# Side-chain choices in a minibinder against a transposase

The starting design is a 65-residue, three-helix minibinder modelled against a transposase from Alphaproteobacteria, possibly a single domain of it.

Target: MADFVSRYRQLSHMIVQEKNRREKASGQTKDWVEESLNFLLDQRQTVVDAMTACLKADADLGRKAEVLMSLKGIGLRTACFILADLPELGHMDKGKIAKLVGVAPLNRDSGLMRGKRMIAGGRRHLRDALYVAALPAIRFDPDMKAFFQRLKQKGKPSKVALVAVMRKMIIILNARIRDANATVLDT

Starting binder: DDDDDDEDERALLKILVKMMKSDEEFQLMLEFFRFYGGDSGSPDESEYLSSFVKELSKLWRERKR

Here is the predicted structure of the unmutated complex.
């Protein structure tokens, strides 16, 4: 799963670059860029299909994905990204969860954070996926909406309130995965 | 009420735009929203996310002015 998600992200970078080249290109060069872009789009779709097949071939991953998708704002592709970037889900304590969501990508390299910087790089993609998932959650999930609004009423900035929602979503998902794992062990 | 929700959502999208350091980084974020708009579990969520692509593009153009 992690290799497929990494490849998906690589292809998305290439697609954006070719889209930018297409807007600036003309004549025959534009035709060549269109051809490359279409190939990259097809390759990315193949990777998405492989991610889906991976969930179907692995009953444990498939069950975890269904649990993730039970929360509004999380679709199949988002579930795959979370499973790839957060394999420890179901086994995390609240301190680790708070660190994941509350730590923005650092803009400064301290040297002492080399190993943590590598983890933070993978965590940045997870944080972005959760940020995007939290936007529909605060609109369509009554519990997340109420929680967000309570923080706003206490005078919290919108970003602080959304980060708190992201943390709450991970806490819920961690507990649901843990409970789902316990059920499998009992059977 | 819906107007308060729209103001909060616009503020959150402005923060996303301010975090983007380049056109490429912004376009990657838009690709992310387009794919999540196609991946969400309901038509309402999909339409909601798709509306963010248009708003993000507007905010990005305003920032570049």
């Amino acid at each position: 799963m992690a290799d497929f998600v990494s490849r998906y992200r690589q292809l998305s970078h290439m697609i954006v670059q070719e889209k930018n080249r297409r807007e600036k290109a003309s004549g025959q060069t534009k035709d060549w860029v269109e051809e490359s872009l279409n190939f990259l789009l097809d390759q990315r779709q193949t990777v998405v299909d492989a991610m889906t097949a991976c969930l179907k071939a692995d009953a444990d991953l498939g069950r975890k994905a269904e649990v993730l998708m039970s929360l509004k704002g999380i679709g199949l592709r988002t579930a795959c990204f979370i499973l790839a970037d957060l394999p420890e889900l179901g086994h995390m304590d609240k301190g680790k969860i708070a660190k994941l969501v509350g730590v923005a990508p650092l803009n400064r390299d301290s040297g002492l954070m080399r190993g943590k910087r590598m983890i933070a790089g993978g965590r940045r993609h997870l944080r972005d996926a959760l940020y995007v998932a939290a936007l529909p959650a605060i609109r369509f999930d009554p519990d997340m909406k109420a929680f967000f609004q309570r923080l706003k009423q206490k005078g919290k900035p919108s970003k602080v309130a959304l980060v708190a929602v992201m943390r709450k979503m991970i806490i819920i998902l961690n507990a649901r995965i843990r409970d789902a794992n316990a059920t499998v062990l009992d059977t | 009420d819906d107007d308060d929700d729209d103001e909060d959502e616009r503020a959150l999208l402005k923060i996303l735009v301010k975090m983007m350091k380049s056109d490429e980084e912004f376009q990657l974020m838009l690709e992310f929203f387009r794919f999540y708009g196609g991946d969400s579990g309901s038509p309402d969520e999909s339409e909601y996310l798709s509306s963010f692509v248009k708003e993000l593009s507007k905010l990005w153009r305003e920032r570049k002015r």

Helix 1 sets L12 against the target's L135, F148 and L162, with nearby acidic residues pairing with target R139 and K152. Helix 2 lays aromatic side chains across target F81, A129 and V132, while helix 3 covers target P136 and F140.

All structures and outcomes here are computed, and none has been checked by experiment. Each trial mutates the working design, meaning the best binder so far.

## Trial 1: F35→L

Leucine at binder position 35 is predicted to be neutral. The helix 2 phenylalanine rests against target Y8 and R77, which the smaller leucine only grazes. The ring seems dispensable, though the working design keeps it.

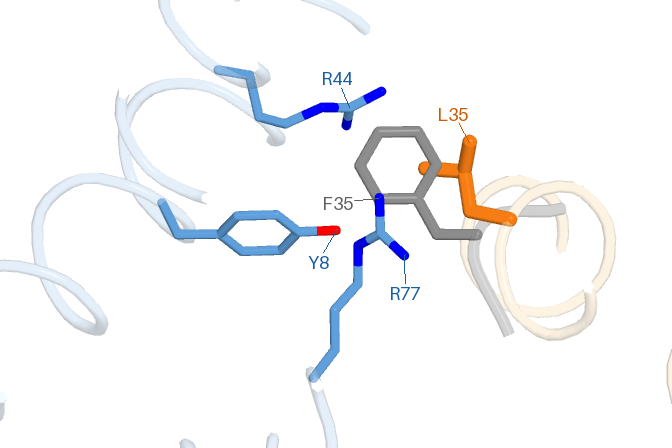
F35→L beside target Y8, R44 and R77, with the old side chain gray, the new one orange and target residues blue. Dashes in these pictures mark polar contacts in a single prediction; the description keeps to bonds found in a majority of the models.

## Trial 2: E31→D

E31→D, in helix 2, ranks about level and is not adopted. Glutamate forms salt bridges with target K19 and R44, whereas the shorter aspartate keeps only R44. The K19 pairing appears to add little.

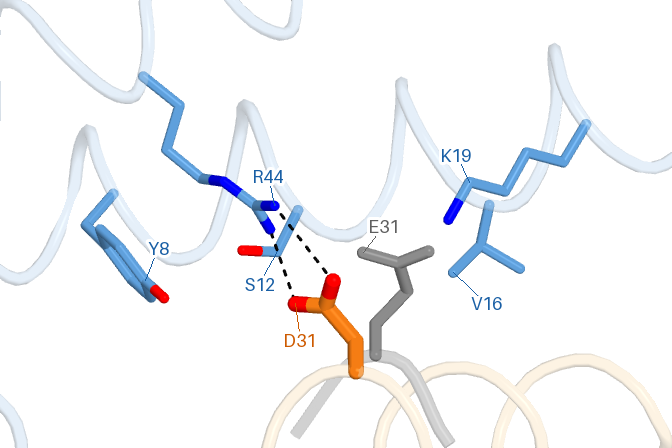
E31→D with target K19 and R44.

## Trial 3: Y36→K

This helix 2 mutation makes little difference in silico. Tyrosine hydrogen-bonds to target T78 and leans on V132, while lysine finds no lasting partner. The contacts do not explain why that loss is tolerated. Y36 stays.

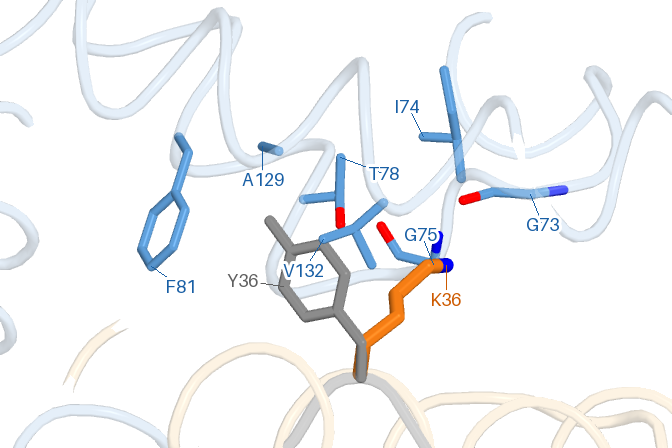
Y36→K near target T78 and V132.

## Trial 4: E45→M

Methionine at this helix 3 position is predicted to be beneficial. Glutamate touches only target F140, but methionine also reaches K72, G73 and P136. A flexible, nonpolar side chain probably suits the proline and phenylalanine surface better than a carboxylate. M45 joins the working design.

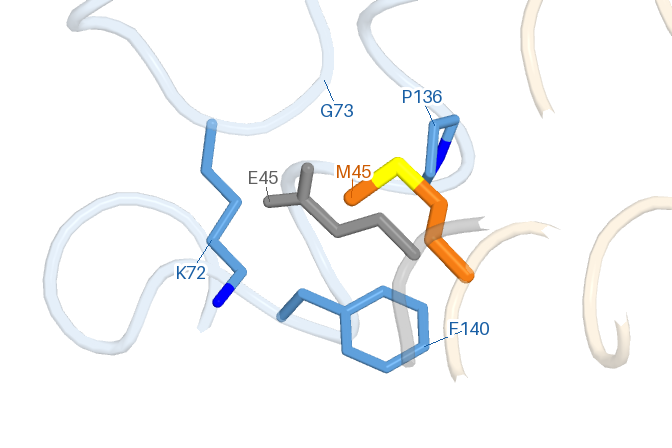
E45→M with target K72, G73, P136 and F140.

## Trial 5: L16→V

L16→V ranks lower, so leucine remains. Both side chains meet target Y131 from helix 1, leaving no obvious lost contact to blame. Valine's shorter reach or weaker helix propensity may be responsible.

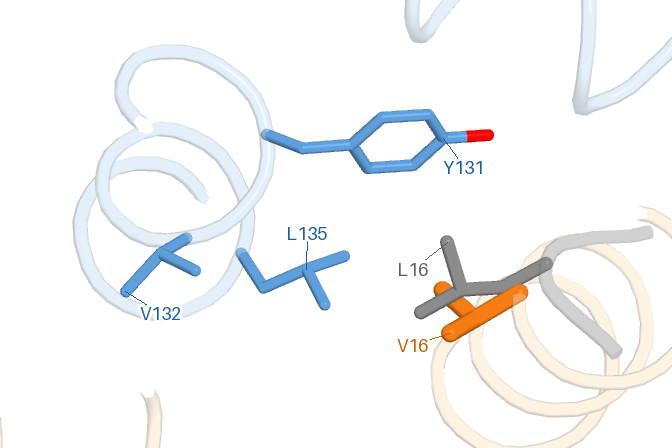
L16→V beside target Y131, V132 and L135.

## Trial 6: Y36→K

Repeated with M45 present, Y36→K comes out behind in the prediction. Tyrosine now hydrogen-bonds to the target's G73 backbone and nestles against G73, T78, A133 and P136. Lysine keeps the G73 contacts but loses the rest.

Set beside trial 3, this suggests that the ring's value depends on how its surroundings seat it. Y36 is retained.

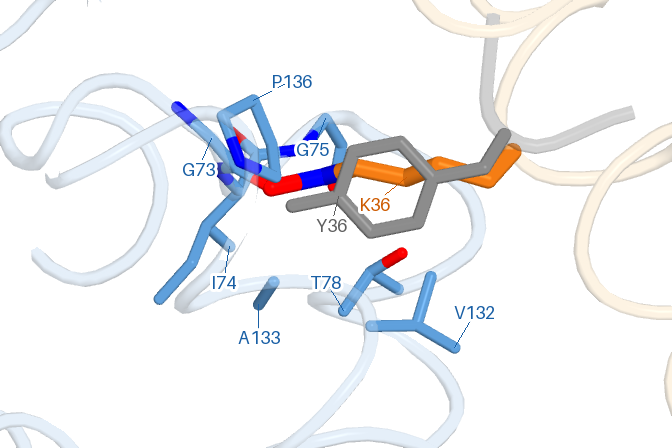
Y36→K with target G73, T78, A133 and P136.

## Trial 7: Q27→E, F35→S, Y36→M

Together, these helix 2 mutations are predicted to be neutral, and none is kept. E27 meets target V16 as glutamine does. Serine holds on to target R77 but gives up Y8 and F81, and methionine trades the tyrosine's contacts for target V132. Removing both rings is tolerated, although gains and losses could be cancelling.

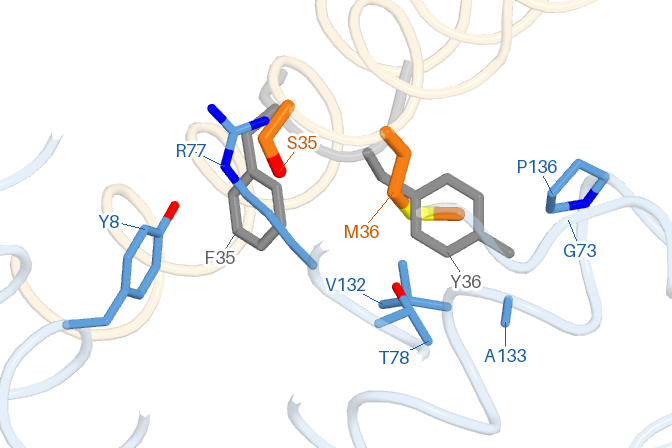
F35→S and Y36→M near target Y8, G73, R77 and V132.

## Trial 8: E9→D, E24→T, F35→D, D39→Q

This combination outperforms the working design in silico. In helix 1, D9 forms a salt bridge with target R139, which E9 by now only brushes, and binder D5 also engages that arginine. T24 swaps hydrogen bonds to target H13 and Q17 for packing against H13 and V16.

D35 and Q39 make only faint contact, giving up the ring's packing and the hydrogen bonds to the target's L76 and R77 backbone. Better charge pairing at R139 may outweigh those losses, but no mutation is isolated. All four carry forward.

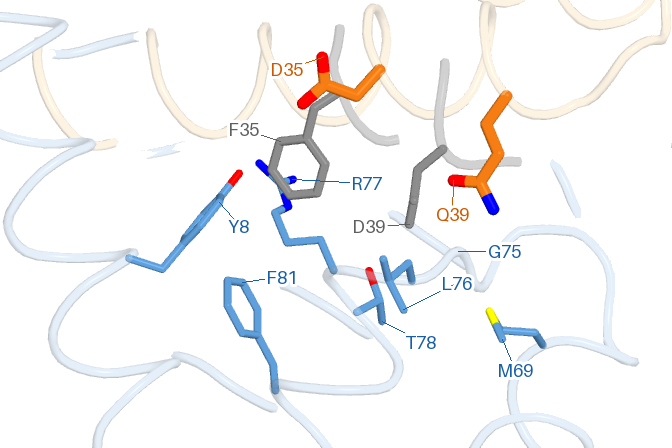
F35→D and D39→Q near target Y8, G75, L76 and R77.

## Trial 9: L12→V

Valine here is predicted to be strongly deleterious. L12 sits against target L135, S158 and L162, with a backbone hydrogen bond to Y131. Valine keeps L135 and L162 and adds F148, but loses S158 and the hydrogen bond.

Binder D8 also loses its hydrogen bond to target S158, and D5 loosens its hold on R139. The shorter, β-branched side chain may change how helix 1 settles. Leucine stays.

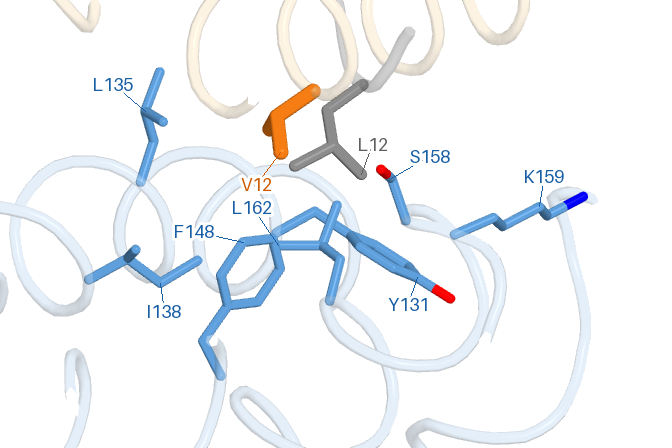
L12→V among target Y131, L135, F148, S158 and L162.

## Trial 10: D9→Y, M20→R, F32→T

The triple mutant ranks far lower and is dropped. Y9 exchanges the salt bridge with target R139 for packing on I138, and binder D5 lets go of R139 too. R20, in a loop, gains a salt bridge with target D128. T32 keeps the phenylalanine's contact with target V132 but not R77. Lost charge pairing and reduced nonpolar bulk are both plausible causes.

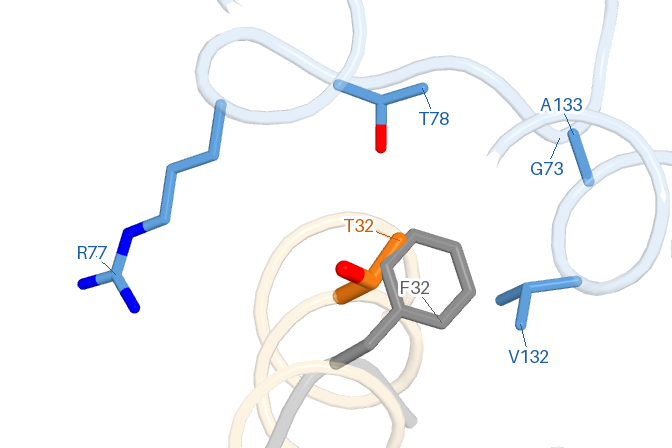
F32→T near target R77 and V132.

## Trial 11: F32→N

On its own, F32→N underperforms by a wide margin in silico. The helix 2 ring lies against target R77 and V132, whereas asparagine merely skims F81, A129 and V132. Binder L12 and L16 lose contacts as well. A small polar amide is probably a poor match for this largely hydrophobic patch, and F32 is kept.

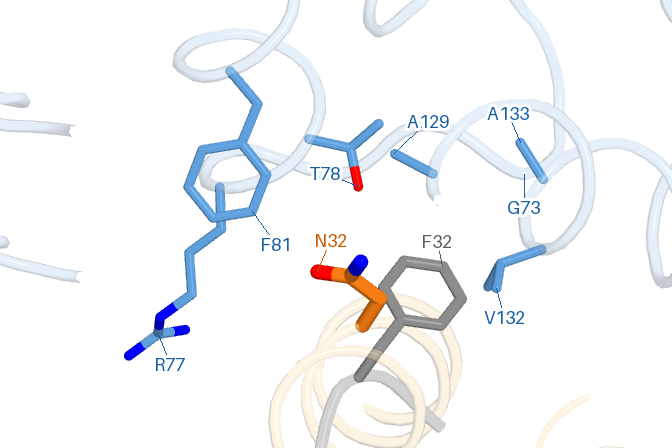
F32→N with target R77, F81, A129 and V132.

## Trial 12: T24→Y, F32→L, Q39→E

These helix 2 mutations come out ahead in the prediction and all enter the working design. Y24 lies against target S12 and H13, where threonine meets H13 and V16. L32 stays hydrophobic but shifts from target R77 and V132 to F81 and A129.

E39 replaces glutamine's glancing contacts with a salt bridge to target R77 and a hydrogen bond to the L76 backbone. Credit cannot be divided, but position 32 evidently need not be aromatic.

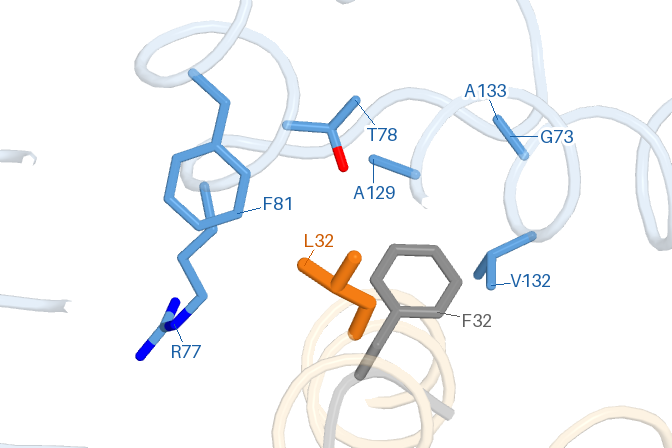
F32→L with target R77, F81, A129 and V132.

## Trial 13: E25→D, L28→A, F33→D, D35→W

This helix 2 set ranks far lower and is discarded. The variant cannot be placed reliably on the target, so its contacts are unknown.

In the working design, E25 and D35 pair with target R124 and R77, L28 makes only light contact, and F33 covers target V132 and L135. Putting a charge on that last, nonpolar surface is a reasonable suspect, though untested alone.

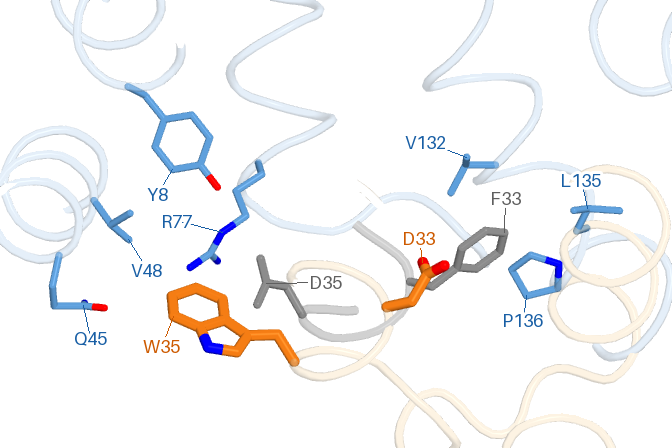
F33→D and D35→W, with the variant laid onto the earlier design's pose, near target R77, V132 and L135.

## Trial 14: D5→E, D8→I, L32→M, F33→M

The prediction puts this variant far behind, and it is not adopted. E5 keeps the salt bridge with target R139 and adds K145, but loses the backbone hydrogen bond. I8 still touches target F148, yet cannot reproduce aspartate's salt bridge to K152 or hydrogen bond to S158.

M32 preserves leucine's partners, while M33 keeps target V132 and loses L135. The cost could come from either helix.

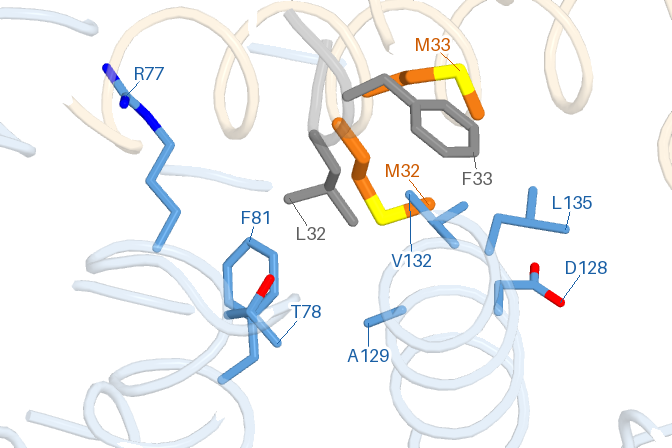
L32→M and F33→M near target F81, A129, V132 and L135.

## Trial 15: K21→E

This loop charge reversal is predicted to be deleterious, so K21 remains. Lysine hardly reaches target R108, while glutamate forms a salt bridge with R124. However, binder L16 loses target V132 and M20 loses D128. The new pairing may disturb nearby packing by more than it is worth.

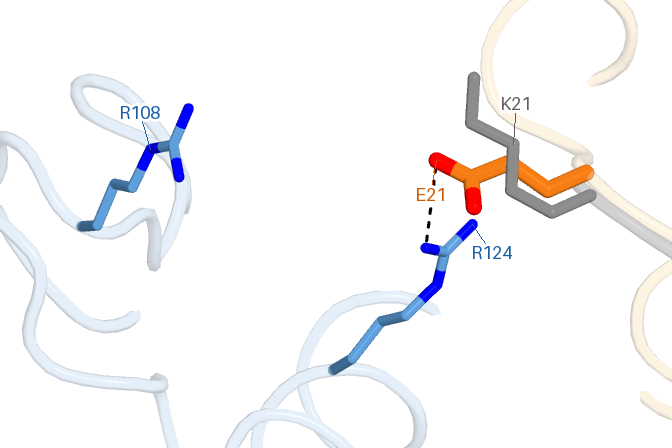
K21→E with target R108 and R124.

## Trial 16: L12→I, E39→Q, Y48→A, L49→K

The quadruple mutant underperforms heavily in silico and is set aside. Like valine, I12 gains target F148 but loses S158 and the backbone hydrogen bond to Y131. Q39 gives up target L76 and R77.

In helix 3, A48 keeps target F140 but loses R139, and K49 leaves P136. The echo of trial 9 suggests that β-branching fits poorly at position 12, though the other losses may contribute.

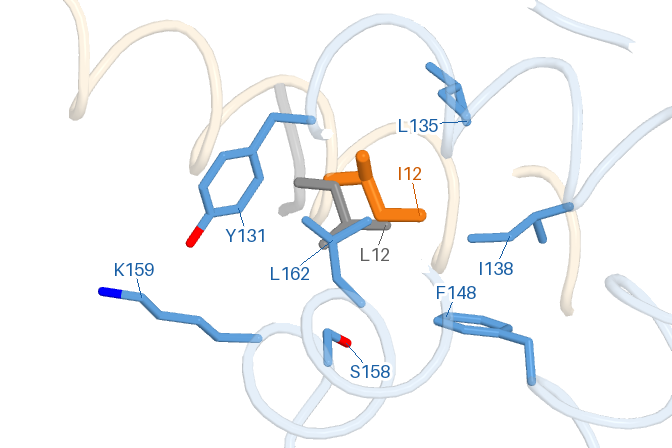
L12→I among target Y131, L135, F148, S158 and L162.

## The resulting design

The best design overall comes from trial 12. It ranks far above the start, has a confidently predicted interface, and carries E9→D, E24→Y, F32→L, F35→D, D39→E and E45→M.

Final binder: DDDDDDEDDRALLKILVKMMKSDYEFQLMLELFRDYGGESGSPDMSEYLSSFVKELSKLWRERKR

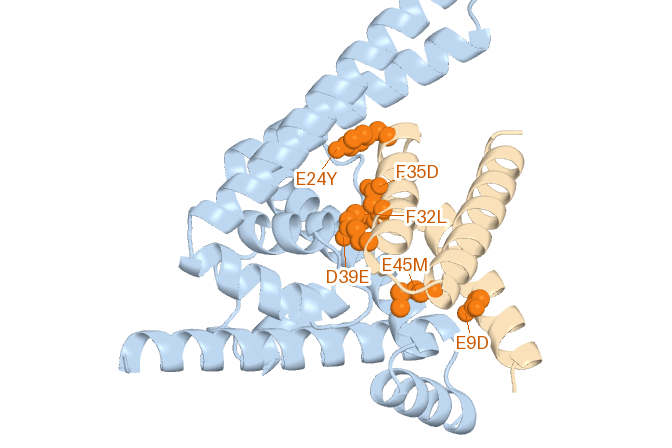
The whole final complex, with the target pale blue, the binder pale orange and side chains that differ from the start as orange spheres.

## What this target wants from a binder

The predictions favor a hydrophobic center. The clearest evidence supports binder L12 against target L135 and L162, L16 against Y131, leucine or phenylalanine at position 32 near F81 and V132, and M45 against F140. Binder F33, Y48 and L49 extend that surface, though they are only changed in groups.

Around it, the favored design places acids opposite the target's basic residues: D5 and D9 at R139, D8 at K152, and D35 and E39 at R77. Their individual contributions remain uncertain. Binder position 31 accepts either acid, position 35 needs no ring, and the value of Y36 depends on context.

The predictions argue against valine at binder positions 12 and 16 and a small polar residue at 32. They also caution against adding a salt bridge, as at position 21, when neighboring packing is lost with it.